# Changing a minibinder against a Micromonosporaceae carrier domain

The surface covered by the binder was a largely helical face of a carrier domain-containing protein from Micromonosporaceae. A patch of leucine, valine and phenylalanine lay at its centre, with polar and charged side chains around the rim. The 78-residue minibinder laid its first helix across this face, with some contact from its second.

Target sequence: MVTLSLGGCMTATWNDSFVQALREQLPELPGEDVLTPATDLYELGLDSLRSVQLLLALEDAWDISIPDDMLTADTFRTPGSIWTLVQTVDAQQHQASRDS

Starting binder sequence: MSEYEKAMLFPKIIRIHENQVEYLIEDKGYTEKEMKKEIDYMVDSAAGIMKEKGFENVPELAKVVEKALERKAKKLLN

Predicted structure:
């Protein structure tokens, strides 16, 4: 089942694989459970190099390809915006697999 | 990495680095002088990614990245 069936339920939390991907790019990520959807990753040292590496890690982990036009200035700023993007693309590409 | 995958990756590299330019200018208040230094760093970063992924013509592609970032910075600083 693709992630589309939750019906109005917010994906309030991410999974361990997502957190691991973030931690691999951000050694200074706050200890274990300080991470929130609004944590400012740019202030923690996420730069453009690490953002590309994170993008590629997420694309591989979810078997998706995030279109460049969905990458905005705020996309990689917080875990919440990254998670929302991943879930959106995952749902679209696995629902839309009939066309691709 | 296939040629298709590289063609899809290149615009993502540009977009993500353009977004960093926007952050540094809009949020951190970087000046034109500071941005020139940061763009040089970003171009080296993008070139490194492209080399690692097996892109050909990395010097030419790095120049495209540089021009895109300079254009983005110019628009935001003025």
């Amino acid at each position: 089942m693709v992630t589309l069936s939750l019906g109005g339920c917010m994906t309030a939390t991410w999974n361990d694989s997502f957190v691991q991907a973030l931690r691999e790019q951000l050694p200074e990520l706050p200890g274990e459970d300080v991470l929130t959807p609004a944590t400012d990753l740019y202030e923690l040292g996420l730069d453009s190099l690490r953002s590309v590496q994170l993008l590629l890690a997420l694309e591989d982990a979810w078997d998706i390809s995030i279109p460049d036009d969905m990458l905005t200035a705020d996309t990689f700023r917080t875990p919440g915006s990254i998670w929302t993007l991943v879930q959106t693309v995952d749902a679209q590409q696995h629902q839309a697999s009939r066309d691709s | 990495m296939s040629e298709y995958e590289k063609a899809m990756l290149f615009p993502k590299i540009i977009r993500i680095h353009e977004n960093q330019v926007e952050y540094l200018i809009e949020d951190k208040g970087y000046t034109e002088k500071e941005m020139k230094k940061e763009i040089d760093y970003m171009v080296d970063s993008a070139a490194g990614i492209m080399k690692e992924k097996g892109f050909e013509n990395v010097p030419e592609l790095a120049k495209v990245v540089e021009k895109a970032l300079e254009r983005k910075a110019k628009k935001l600083l003025n």

All structures and outcomes described here were computed, and none was measured. Each variant carried one change and was compared with the template, the best design up to that point.

## Met8Glu

Binder Met8, in the first helix, had no steady contact with the target. Changing it to glutamate was predicted to be very harmful, and no reliable binding pose emerged. The contacts did not explain this, although the added negative charge may have been unwelcome near the target's acidic rim.

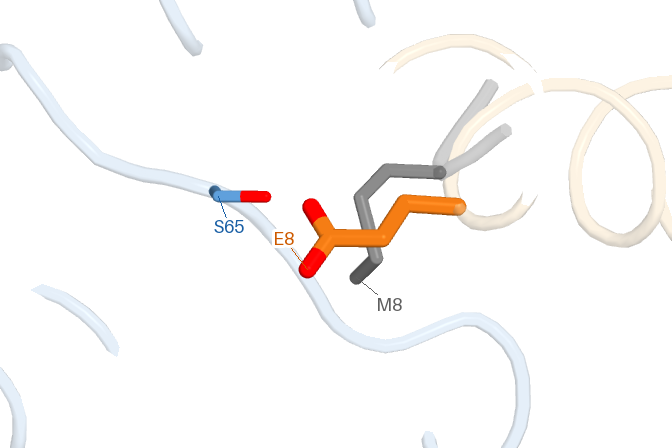
Met8Glu laid onto the template's pose near target Ser65, with the old side chain gray, the new one orange and target residues blue. In every panel, a dashed line is a polar contact in that particular model; the description keeps to bonds found in a majority of the models.

## Glu22Leu

Binder Glu22, further along the same helix, rested against target Ala73. The leucine variant ranked about level with the template and was not kept. Leucine made the same contact, suggesting that it did not depend on an acidic group. Nearby, binder Gln20 gained a hydrogen bond to the backbone of target Ser48, while binder Asn19 lost one to that of Ala73.

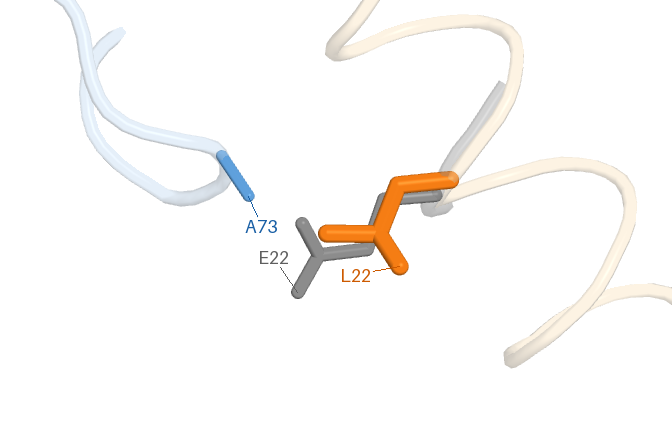
Glu22Leu beside target Ala73.

## Lys12Ala

Binder Lys12, in the first helix, packed against target Leu55, Asp68 and Leu71, formed a salt bridge with Glu59, and donated hydrogen bonds to Ser65 and the Ile66 backbone. With alanine in its place, predicted affinity was far lower and the binder could not be placed with confidence. A methyl group probably could replace neither lysine's hydrocarbon stem nor its charged tip.

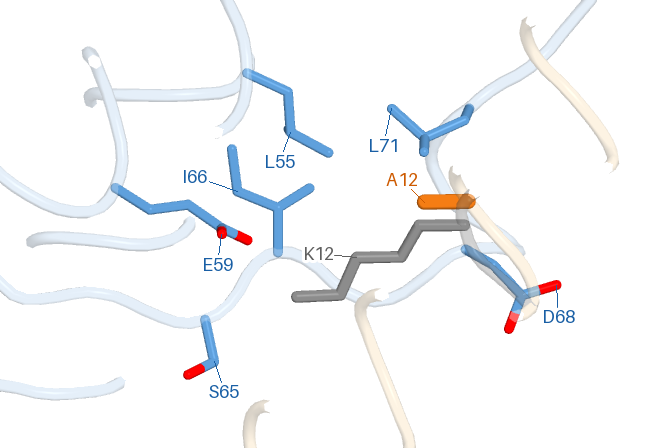
Lys12Ala with target Leu55, Glu59, Ser65, Ile66, Asp68 and Leu71.

## Lys12Arg

Arginine was tried at the same position, preserving the positive charge that had paired with target Glu59. This variant came out far behind in the prediction, again without a dependable pose. Charge alone therefore seemed insufficient. Arginine's broad, flat guanidinium group may not have fitted where lysine's compact amino group met Glu59, Ser65 and Ile66.

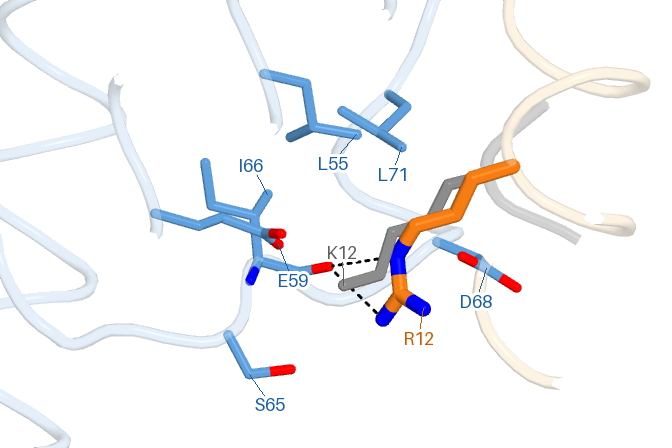
Lys12Arg with target Leu55, Glu59, Ser65, Ile66, Asp68 and Leu71.

## His17Phe

Binder His17, in the first helix, lay against target Ser48 and hydrogen-bonded to it. Its replacement by phenylalanine outperformed the template in silico, and this variant became the new template.

Phe17 gave up the hydrogen bond but packed against both Ser48 and Val52, and binder Ile13 also reached Val52. Elsewhere, binder Ile16 lost contact with Ser48, Asn19 lost its hydrogen bond to Ala73, and Glu22 loosened from Ala73. Better burial of the nonpolar valine probably outweighed these losses.

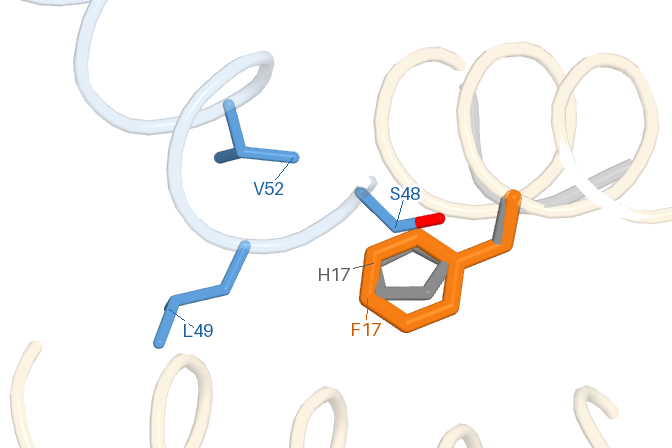
His17Phe with target Ser48, Leu49 and Val52.

## Arg15Lys

Binder Arg15, in the first helix, formed a salt bridge with target Asp68, hydrogen-bonded to its backbone and leaned on Leu71. The lysine variant ranked much worse and yielded no trustworthy pose. Arginine's longer reach and multiple donors may have let it engage both the side chain and backbone of Asp68. As at position 12, the two basic residues were not interchangeable.

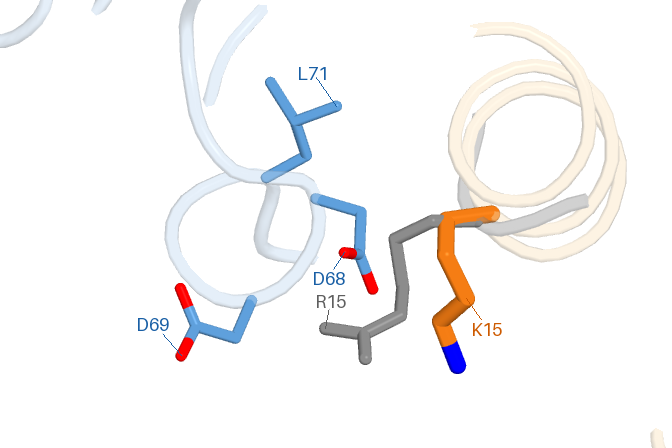
Arg15Lys laid onto the template's pose, with target Asp68, Asp69 and Leu71.

## Lys53Leu

Binder Lys53, in the second helix, only grazed target Leu56. Changing it to leucine was predicted to be strongly harmful. The new side chain found no steady partner on the target, so it offered no hydrophobic pairing with Leu56. The loss of so marginal a contact did not account for the size of the effect.

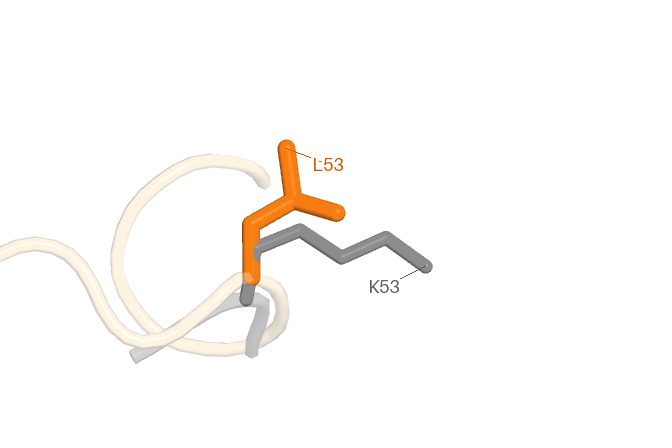
Lys53Leu, with the old binder laid onto the new pose and no target residue close enough to be drawn.

## Ile16Asp

Binder Ile16, in the first helix, sat in the central patch against target Ser51, Val52, Leu55, Leu71 and Phe76. With aspartate there, predicted affinity was far lower, and no convincing complex formed. Burying a carboxylate among mostly nonpolar groups costs it its water without supplying an opposite charge, which probably compounded the loss of packing.

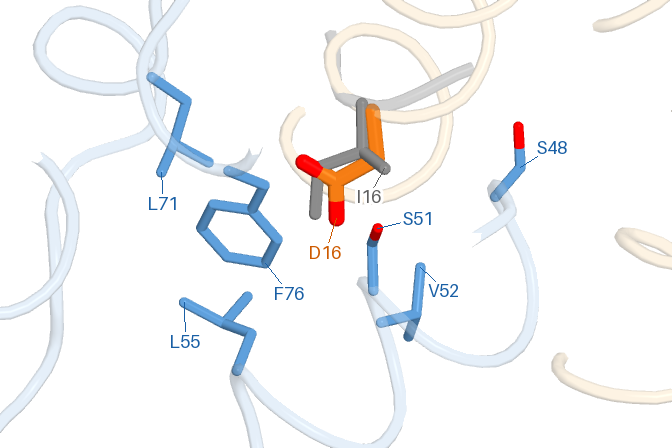
Ile16Asp laid onto the template's pose, with target Ser48, Ser51, Val52, Leu55, Leu71 and Phe76.

## Ile16Thr

Threonine, uncharged and branched at the β-carbon like isoleucine, was placed in the same nonpolar patch. It also underperformed badly in silico and left the pose uncertain. Taken with the aspartate result, this suggested that the site needed hydrocarbon bulk, which a smaller, polar side chain could not supply even when neutral.

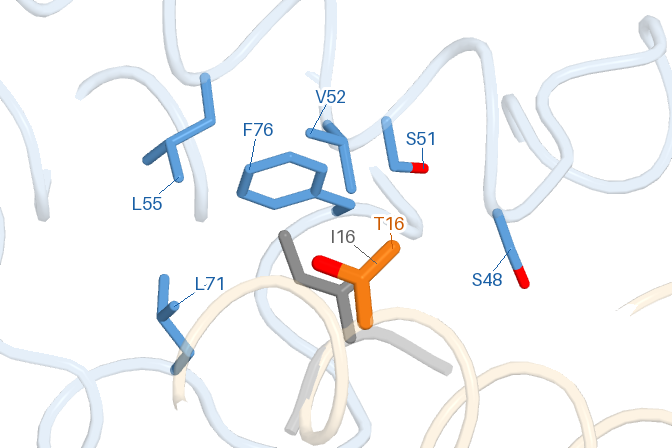
Ile16Thr laid onto the template's pose, with target Ser48, Ser51, Val52, Leu55, Leu71 and Phe76.

## Glu22Arg

In the Phe17 template, binder Glu22 only brushed target Ala73. Reversing its charge with arginine ranked worse. Arginine touched Ala73 just as lightly, so the contacts offered no explanation. Since neutral leucine had been harmless in the earlier template, the added positive charge was a plausible cause.

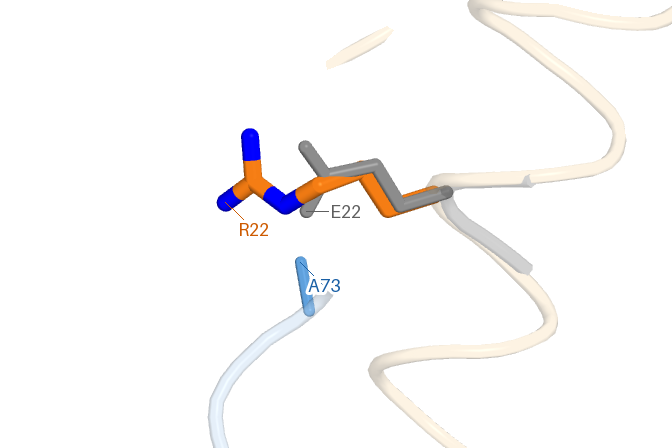
Glu22Arg beside target Ala73.

## Gln20Glu

Binder Gln20, in the first helix, was now in faint contact with target Tyr42, Leu46, Asp47 and Ser48. The glutamate variant came out behind in the prediction. Glu20 nevertheless packed against Asp47 and hydrogen-bonded to the side chain and backbone of Ser48, while binder Ile16 regained contact with Ser48. Repulsion from Asp47 may have cost more than these interactions returned.

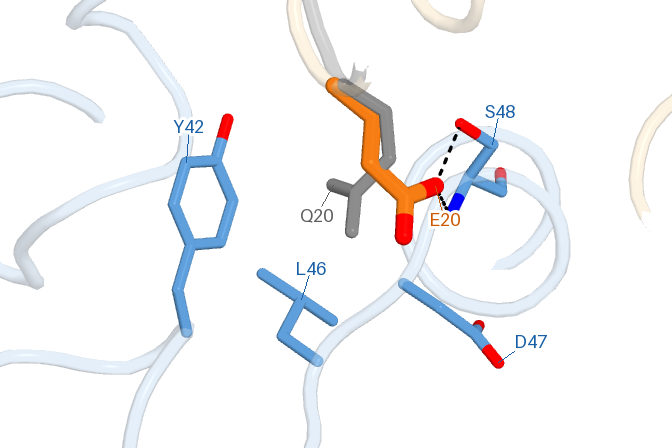
Gln20Glu with target Tyr42, Leu46, Asp47 and Ser48.

## Lys12Ala with Phe17 present

Binder Lys12 still held its contacts around target Glu59 and Leu55 when alanine was tried there again. The variant ranked far worse, with no credible pose. The extra packing around Phe17 apparently could not compensate for the missing lysine.

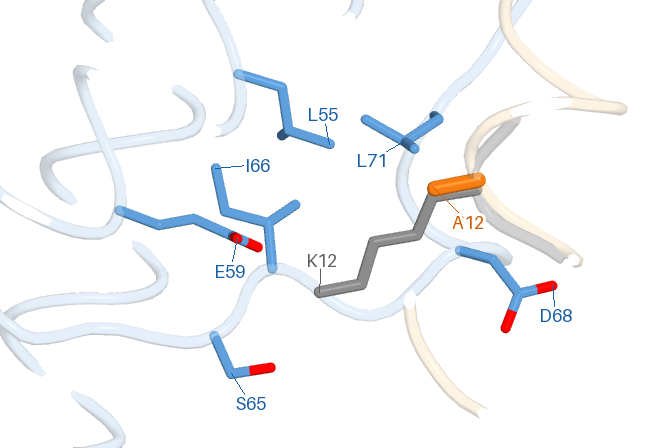
Lys12Ala laid onto the template's pose, with target Leu55, Glu59, Ser65, Ile66, Asp68 and Leu71.

## Lys28Ile

Binder Lys28, near the end of the first helix, formed a salt bridge with target Glu43. Isoleucine at this position was predicted to be harmful. It made no lasting target contact, and binder Tyr23 also lost its hydrogen bond to Glu43. The lysine may have both neutralized the glutamate and held it in place for the tyrosine.

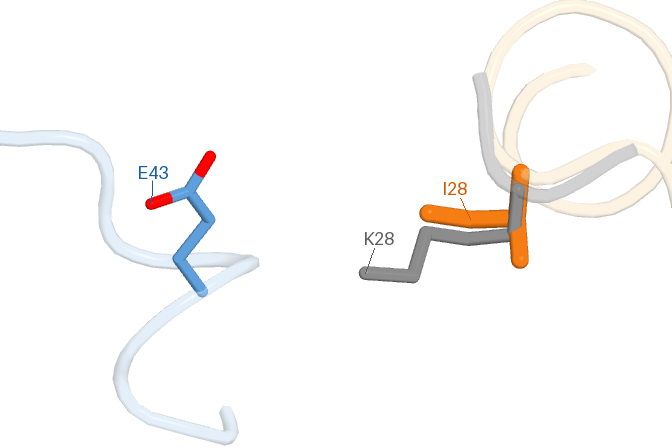
Lys28Ile beside target Glu43.

## Tyr23Phe

Binder Tyr23, in the first helix, packed against target Tyr42 and Arg77 and hydrogen-bonded to Glu43. Removing its hydroxyl by a change to phenylalanine lowered the predicted affinity. The ring kept its packing, so the lost hydrogen bond was the likely cause. This agreed with the Lys28Ile result in pointing to Glu43 as a useful partner.

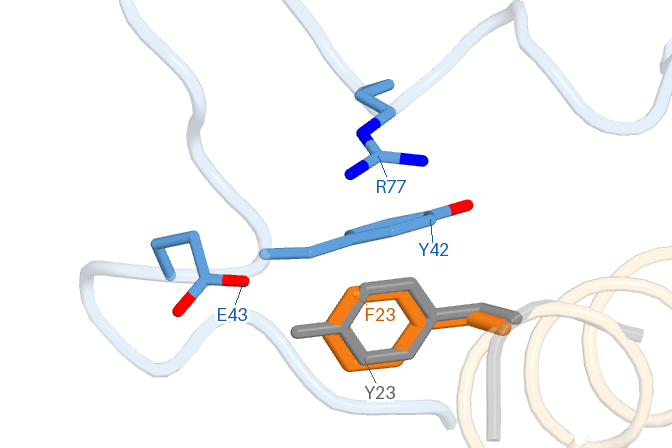
Tyr23Phe with target Tyr42, Glu43 and Arg77.

## Gln20Thr

Binder Gln20, which skimmed target Tyr42, Leu46, Asp47 and Ser48, was shortened to threonine. The variant underperformed the template in silico. Thr20 packed only against Ser48 and was probably too short to cover the surface toward Tyr42. Threonine's modest helix propensity may also have contributed.

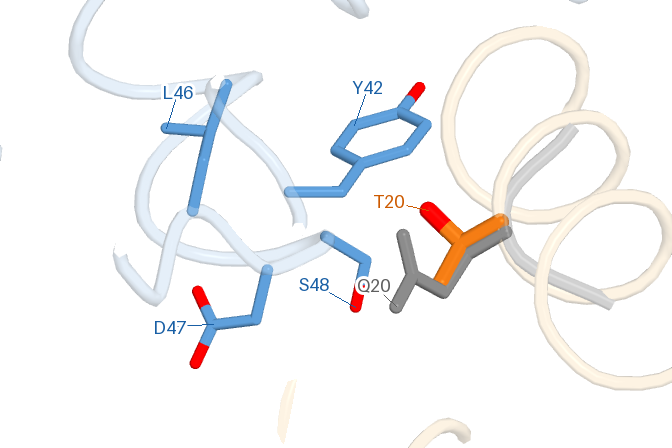
Gln20Thr with target Tyr42, Leu46, Asp47 and Ser48.

## Ile49Gln

Binder Ile49, in the second helix, lay against target Leu49 and Val52. With glutamine there, the design fell far behind in the prediction. Gln49 touched the same residues, and contacts even returned between binder Ile16 and target Ser48, and from binder Asn19 and Glu22 to target Ala73. The penalty probably came from pressing a polar amide against a hydrophobic surface.

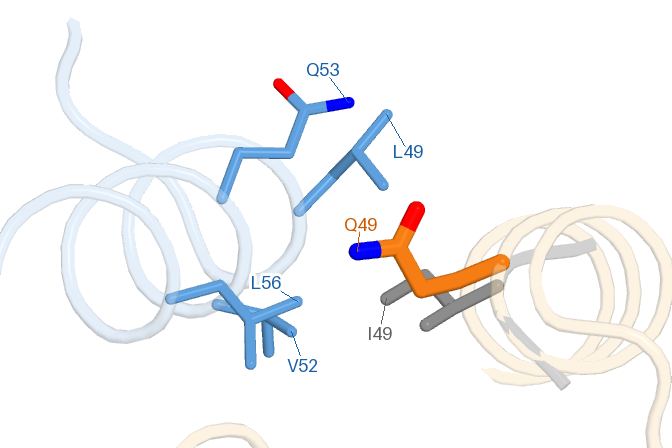
Ile49Gln with target Leu49, Val52, Gln53 and Leu56.

## Glu22Lys

Binder Glu22, at the fringe of target Ala73, was changed to lysine. This ranked worse, although Lys22 packed against Ala73 and binder Gln20 settled against target Asp47. With both basic residues unfavorable and leucine tolerated, positive charge remained the likeliest explanation, perhaps through repulsion from target Arg77.

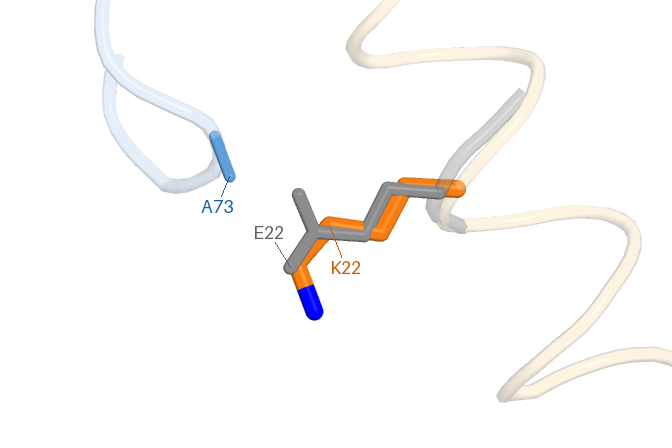
Glu22Lys beside target Ala73.

## Gln20Tyr

Binder Gln20, with its light contacts to target Tyr42, Leu46, Asp47 and Ser48, was replaced by tyrosine. The change was predicted to be helpful and was kept. Tyr20 packed against Tyr42, Asp47 and Ser48, and binder Ser45 gained contact with target Leu49. A large, neutral ring probably covered this surface without glutamate's charge or threonine's short reach.

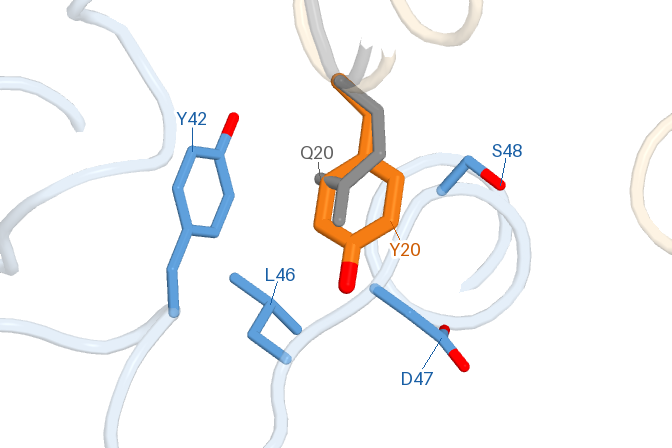
Gln20Tyr with target Tyr42, Leu46, Asp47 and Ser48.

## The resulting design

The best design combined His17Phe and Gln20Tyr. It ranked far better than the starting binder, and its interface was predicted with confidence.

Final binder sequence: MSEYEKAMLFPKIIRIFENYVEYLIEDKGYTEKEMKKEIDYMVDSAAGIMKEKGFENVPELAKVVEKALERKAKKLLN

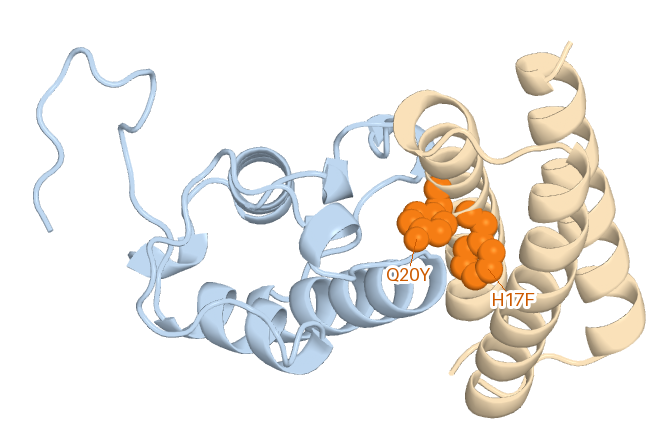
The whole final complex, with the target pale blue, the binder pale orange and the side chains that differ from the start as orange spheres.

## What the target wants from a binder

At the centre, the predictions favored hydrophobic side chains: binder Ile16 in the patch formed by target Val52, Leu55, Leu71 and Phe76, and binder Ile49 against target Leu49 and Val52. Around target Ser48 they favored aromatic rings, with binder Phe17 extending to target Val52 and binder Tyr20 to target Tyr42.

On the acidic rim, they favored specific partners: binder Lys12 for target Glu59, binder Arg15 for target Asp68, and binder Lys28 and the Tyr23 hydroxyl for target Glu43. Binder Asn19 hydrogen-bonded to the backbone of target Leu71 and Thr72, and binder Asp27 paired with target Arg77, but neither was tested by a change.

The predictions disfavored polar residues at binder positions 16 and 49, swaps between lysine and arginine at 12 and 15, an acidic or short side chain at 20, and positive charge at 22. They also favored leaving binder Met8 and Lys53 alone, since the changes tried there were very costly even though those residues had little target contact.